Scientist: The target is an antibiotic biosynthesis monooxygenase from Flavobacteriaceae: MKKSYLTVVAKIEVNETDKTSMLSELKQLVSKSKTEEGNIDYILHTDNDNPNEFFVFEQWTNTEALKKHSQSKHYMQFKKASEGKLKEFVVHKMTEMVI

The starting binder is a nanobody, numbered sequentially along its chain: QVQLQESGGGLVQAGGSLRLSCAASGSNLSNYYFGWYRQAPGKEREQVAGIFSDGITSYADSVKGRFTISRDNDTVYLQMNSLKPEDTAVYYCAAQNEEDLYSFNFEAYWGQGTQVTVSS

Computed backbone of the complex, before any changes:
Amino acid sequence: MKKSYLTVVAKIEVNETDKTSMLSELKQLVSKSKTEEGNIDYILHTDNDNPNEFFVFEQWTNTEALKKHSQSKHYMQFKKASEGKLKEFVVHKMTEMVI
Amino acid sequence: QVQLQESGGGLVQAGGSLRLSCAASGSNLSNYYFGWYRQAPGKEREQVAGIFSDGITSYADSVKGRFTISRDNDTVYLQMNSLKPEDTAVYYCAAQNEEDLYSFNFEAYWGQGTQVTVSS
């Protein structure tokens, strides 16, 4: 049995020289994303062992909310600001299993 | 690989309507998101409306209730009602593979644009 909401984990590794600017952009992204209809959580994490590695934990009420997020002004702005400044960006879209 | 051609732009008085069309050609567009974007002189290009392969739509707040995006196979339409002078812009159709929406190696295909001019 599966839960109806969606969970997203995004791994974002920034170039060391761009860390300060990218962290500022990530904070803006988080702030704006929390205001979206259908956002349950949007939480920025730092990796305890890898100082240039960040994770964003997200929960969305449904597929429609997540798709609209992908086309939001603040998401598109983050993508543009990140050009050439990331070593890695990996997104996992997941459904919680009931066990 | 994907070619887009807009049509339907023109001059219209405030309060009028226009219907834009975007003809898409290319291999297998069934998993593609299509969007209408606009750019007014001196402004950044902005999203107006979009439609996903499963029929989910999105609209900018400035056009909600006035504009309707729809899709028939590989043709995408934008019905624009109650037009205002601030809707004056070049309107572009764009297509993206939906698998790439969360990718930073983002590739979109763009049409050449069609002018919409709304006179007061």

Where do they meet?

Colleague: On the target's helical stretch from E64 to K79 and nearby residues from L86 to K93. Binder Y33, in CDR1, hydrogen-bonds to target Q71, while CDR2 covers target E64, K67, K68 and Q71, with a salt bridge from binder D54 to K67. CDR3 reaches from the helices to the strands. All structures and outcomes here come from computational prediction, not measurement.

Scientist: Taking that design as the baseline, would ordering N97E+L101W give me a better binder?

Colleague: No, a worse one is predicted. In CDR3, N97 has no steady contact, and L101's backbone hydrogen-bonds to target K79. The variant has no reliable pose, and the mutations' effects can't be separated.

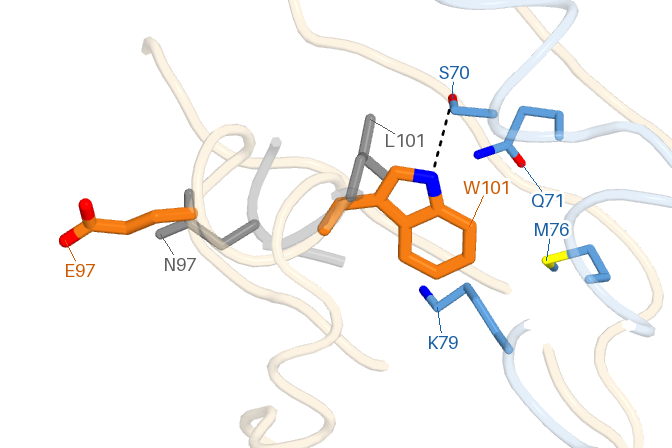
N97E+L101W near target S70, Q71, M76 and K79, with old side chains gray, new ones orange and target residues blue. Here and below, any dashes link polar atoms that lie close in one sampled model; some don't hold up in repeat predictions, and the text doesn't count them.

Scientist: Does F106Y make it a weaker binder?

Colleague: Yes, weaker in the prediction. F106, in CDR3, only grazes target K79. With the added hydroxyl, the binding geometry is uncertain, and the contacts don't say why.

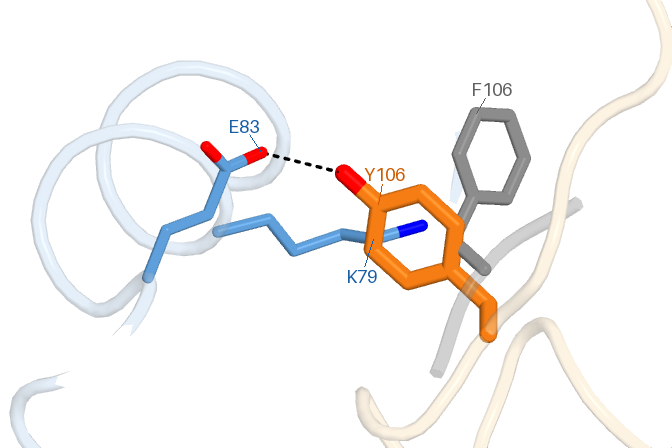
F106Y beside target K79 and E83.

Scientist: Will the target be bound less tightly after F104Y?

Colleague: Yes, less tightly, as modelled. CDR3's F104 rests against target L86 and F89. The variant finds no dependable placement; perhaps a hydroxyl is unwelcome on that hydrophobic patch.

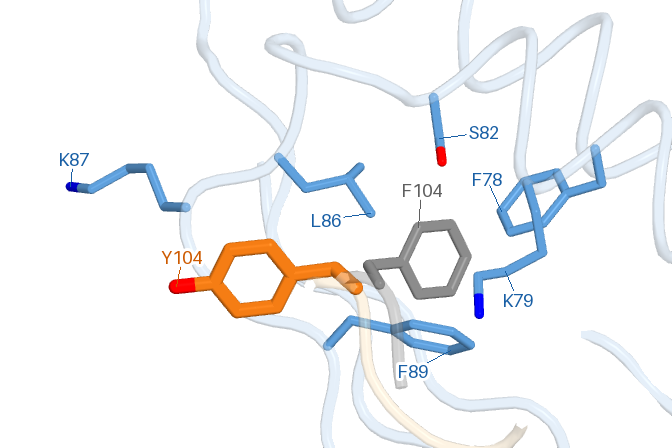
F104Y with target K79, L86 and F89.

Scientist: What's the effect of Y102R on binding?

Colleague: Strongly negative, by prediction. Y102, in CDR3, lies against target L66, S70, V91 and K93. Arginine yields no trustworthy pose, plausibly because it replaces a packing ring with positive charge near K93.

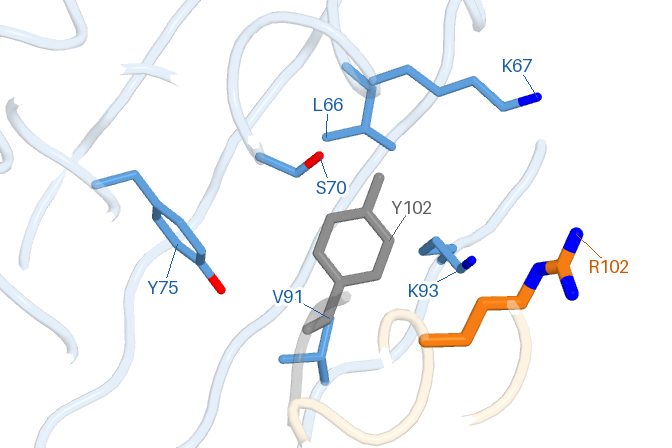
Y102R laid onto the earlier pose, near target L66, S70, V91 and K93.

Scientist: Claim: L101R and the baseline bind about equally. True or false?

Colleague: False; the variant is predicted to bind far worse. Arginine could make leucine's backbone bond to target K79, yet no clear pose emerges. Its charge may suit this lysine-rich surface poorly.

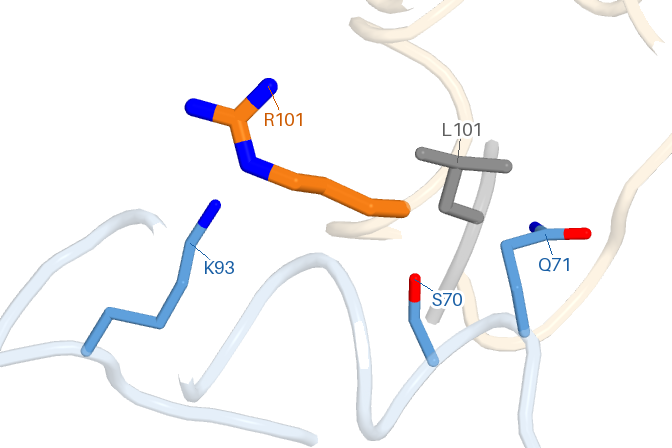
L101R laid onto the earlier pose, near target S70, Q71 and K93.

Scientist: Would I56Q give me a better binder?

Colleague: No, a far worse one is expected. I56, in CDR2, leans on target E64. Glutamine leaves the pose unresolved, suggesting that nonpolar packing matters even against this charged residue.

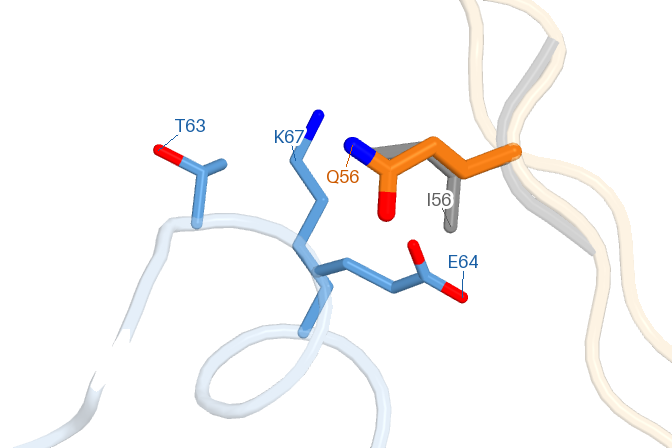
I56Q laid onto the earlier pose, near target T63, E64 and K67.

Scientist: Does F52Y weaken binding?

Colleague: Yes, greatly, in the prediction. CDR2's F52 sits against target K67 and Q71. The variant can't be placed with confidence, so there may be no room for a hydroxyl.

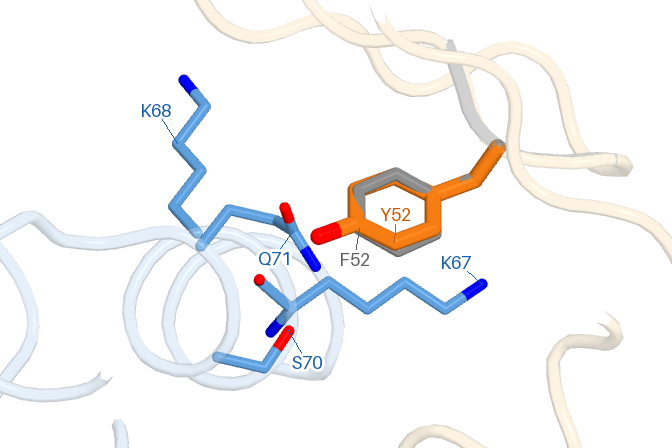
F52Y laid onto the earlier pose, near target K67, K68, S70 and Q71.

Scientist: Is the target held less tightly after F104L?

Colleague: No, more tightly, as computed. Leucine keeps phenylalanine's contacts with target L86 and F89 and adds E88, while binder Q96 gains a hydrogen bond to target Q71. A smaller nonpolar side chain seems to fit better. This becomes the baseline.

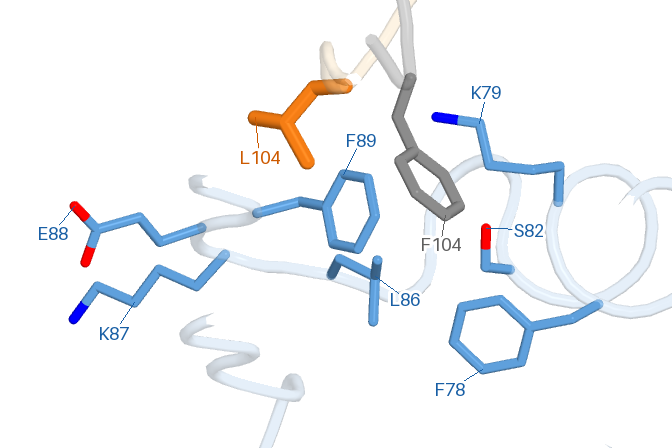
F104L against target L86, E88 and F89.

Scientist: What does Y33D do to binding?

Colleague: The predicted effect is strongly negative. Y33 packs against target Q71, and with aspartate no convincing pose remains. A short, charged side chain probably can't replace the ring's surface.

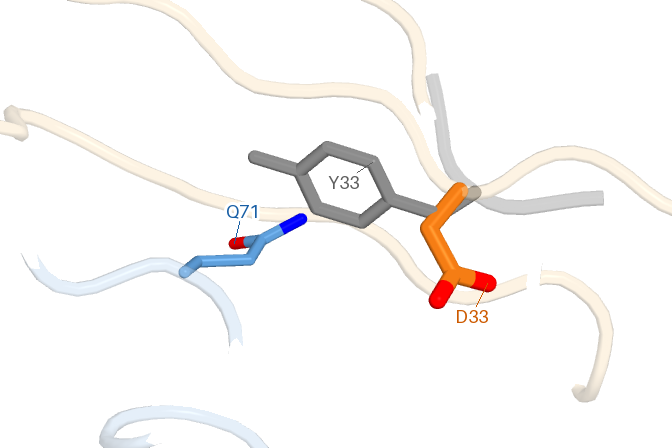
Y33D beside target Q71.

Scientist: True or false: S58R+Y102L binds about as well as the baseline?

Colleague: False; it's modelled to bind worse. In CDR2, position 58 moves from target K68 to Q71. Leucine at 102 keeps target S70 and K93, drops V91, and gains L66 and Y75, including a backbone bond to Y75. Binder L104 adds target F78 and K79, but binder Y37 and Q96 lose hydrogen bonds to Q71, and L101 its backbone bond to Y75. Those losses may outweigh the gains, though either mutation could be responsible.

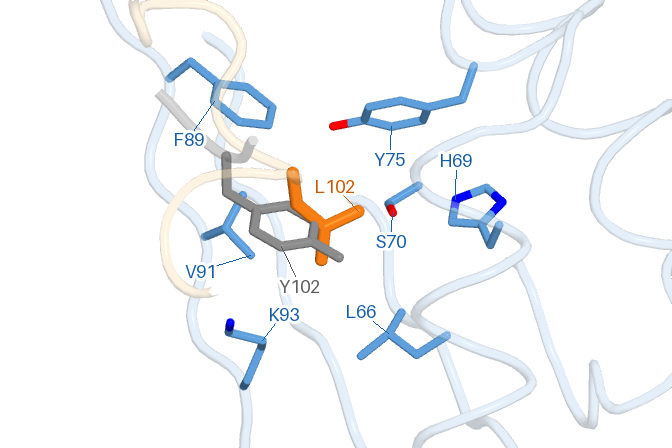
Y102L among target L66, S70, Y75, V91 and K93.

Scientist: Would ordering I56T get me a better binder?

Colleague: No, a worse one, by prediction. Threonine touches target K67 instead of E64, and binder S58 loses target K68. As with glutamine, a more polar residue seems a poor substitute for isoleucine.

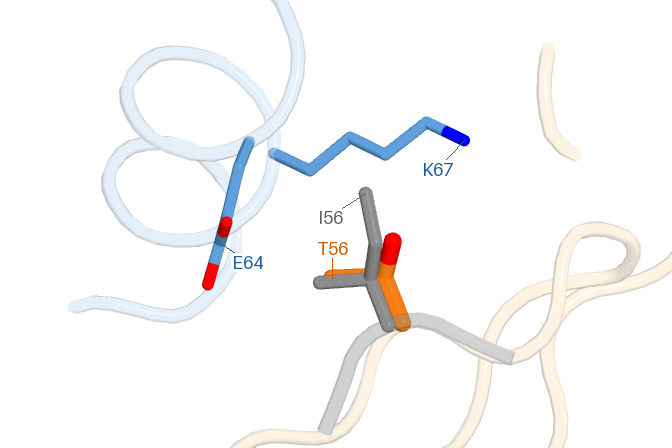
I56T near target E64 and K67.

Scientist: Does F106E make the binder weaker?

Colleague: Yes, far weaker, as modelled. In this baseline, F106 packs on target K79. Glutamate might seem a natural partner for lysine, but it gives no reliable pose. The ring's packing probably matters more than charge pairing.

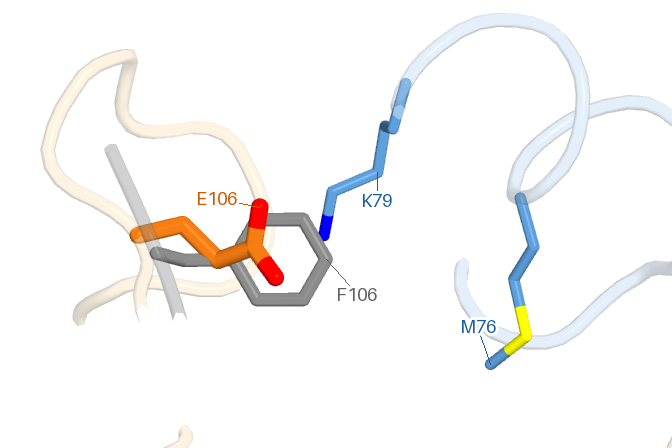
F106E near target M76 and K79.

Scientist: Will Q96E loosen the hold on the target?

Colleague: Yes, that's the prediction. CDR3's Q96 hydrogen-bonds to target Q71, whereas glutamate, which can't donate a hydrogen bond, merely brushes K79. Binder L101 loses its backbone bond to target Y75, and L104 trades E88 for K79, suggesting the loop shifts.

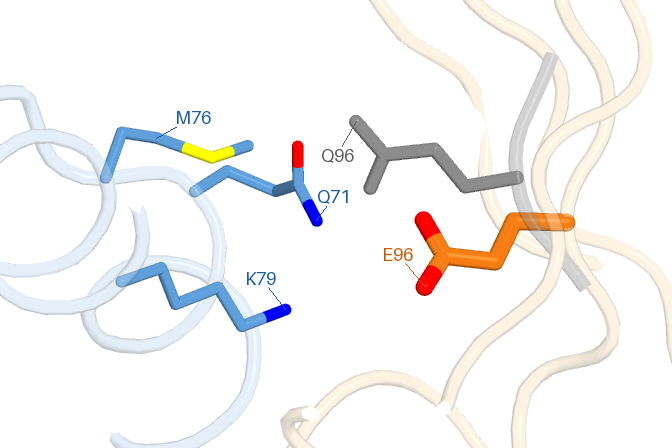
Q96E near target Q71, M76 and K79.

Scientist: What's the predicted effect of L101F?

Colleague: Positive. Phenylalanine keeps leucine's packing on target S70 and backbone bond to Y75, and adds packing on Q71. That apparently outweighs binder Y37 and Q96 losing their hydrogen bonds to Q71, and S58 losing target K68. The earlier tryptophan may have been too bulky, but N97E confounds that comparison. L101F joins the baseline.

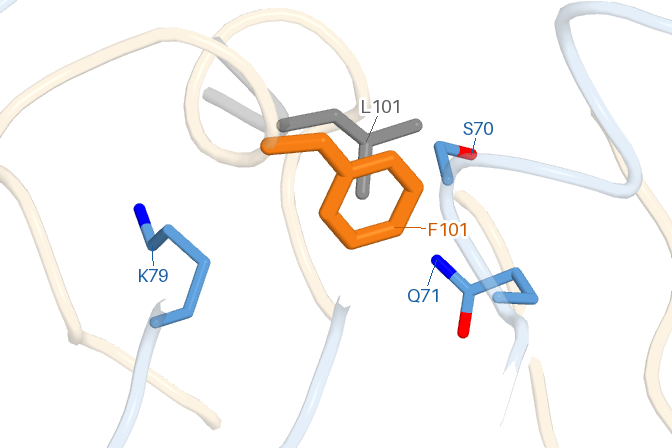
L101F with target S70, Q71 and K79.

Scientist: Claim: S58T and the baseline bind about equally.

Colleague: False; the variant is expected to bind better. S58 now has no stable contact, whereas threonine packs on target K68, probably helped by its extra methyl group. Binder Y102 also regains target K93. S58T is carried forward.

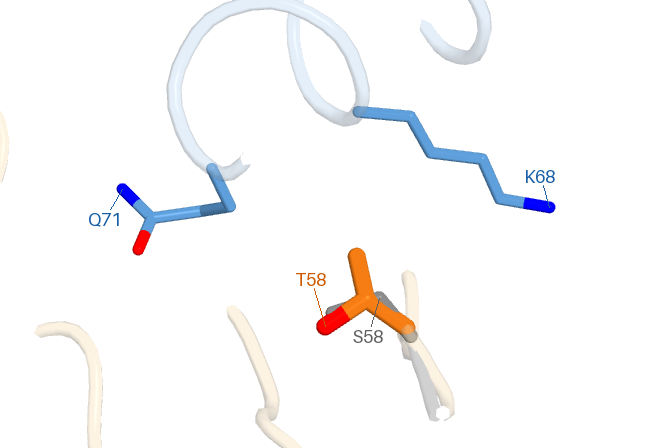
S58T near target K68 and Q71.

Scientist: Would Y102W+F106Y give me a better binder than I have now?

Colleague: Yes, a better one is predicted, and both mutations stay. Tryptophan keeps target S70, Y75 and V91, gives up K93, adds H69, and packs on L66 instead of hydrogen-bonding to its backbone. Y106 keeps target K79 and E83 and adds packing and a hydrogen bond with S82. A broader ring and a partnered hydroxyl could both help, but neither is isolated here. F106Y alone fared worse in the starting design, so its value may depend on context.

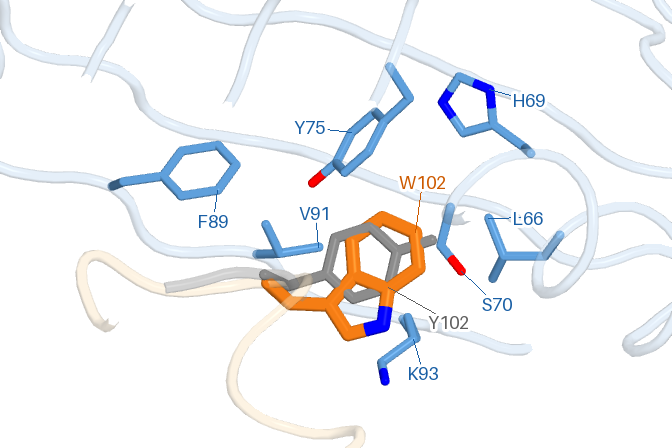
Y102W among target L66, H69, S70, Y75 and V91.

Scientist: Which design is best overall?

Colleague: S58T+L101F+Y102W+F104L+F106Y, with a confidently modelled interface and far better predicted binding than the start. Its sequence is: QVQLQESGGGLVQAGGSLRLSCAASGSNLSNYYFGWYRQAPGKEREQVAGIFSDGITTYADSVKGRFTISRDNDTVYLQMNSLKPEDTAVYYCAAQNEEDFWSLNYEAYWGQGTQVTVSS

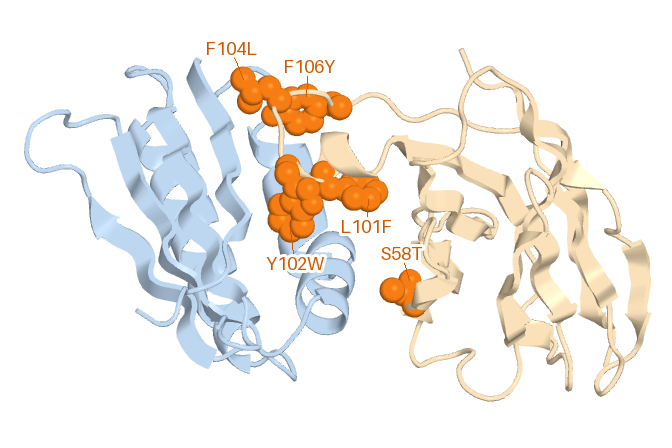
The final complex, with the target pale blue, the binder pale orange and side chains that differ from the start as orange spheres.

Scientist: So what does this target want from a binder?

Colleague: The predictions favor ring and aliphatic packing, even against polar residues. In CDR1 and CDR2, that means Y33 and F52 on target Q71, I56 on target E64 and T58 on target K68. The salt bridge from binder D54 to target K67 persists, though no variant tests it.

In CDR3, they favor phenylalanine at 101 against target S70 and Q71, and leucine at 104 against L86, E88 and F89. As a pair, they favor tryptophan at 102, between the target's helix and V91, and tyrosine at 106, reaching S82. The backbones of binder D100, S103 and N105 hydrogen-bond to target K79.

They disfavor arginine at 101 or 102, acidic residues at 33, 96 or 106, polar replacements for I56, and tyrosine at 52 or 104.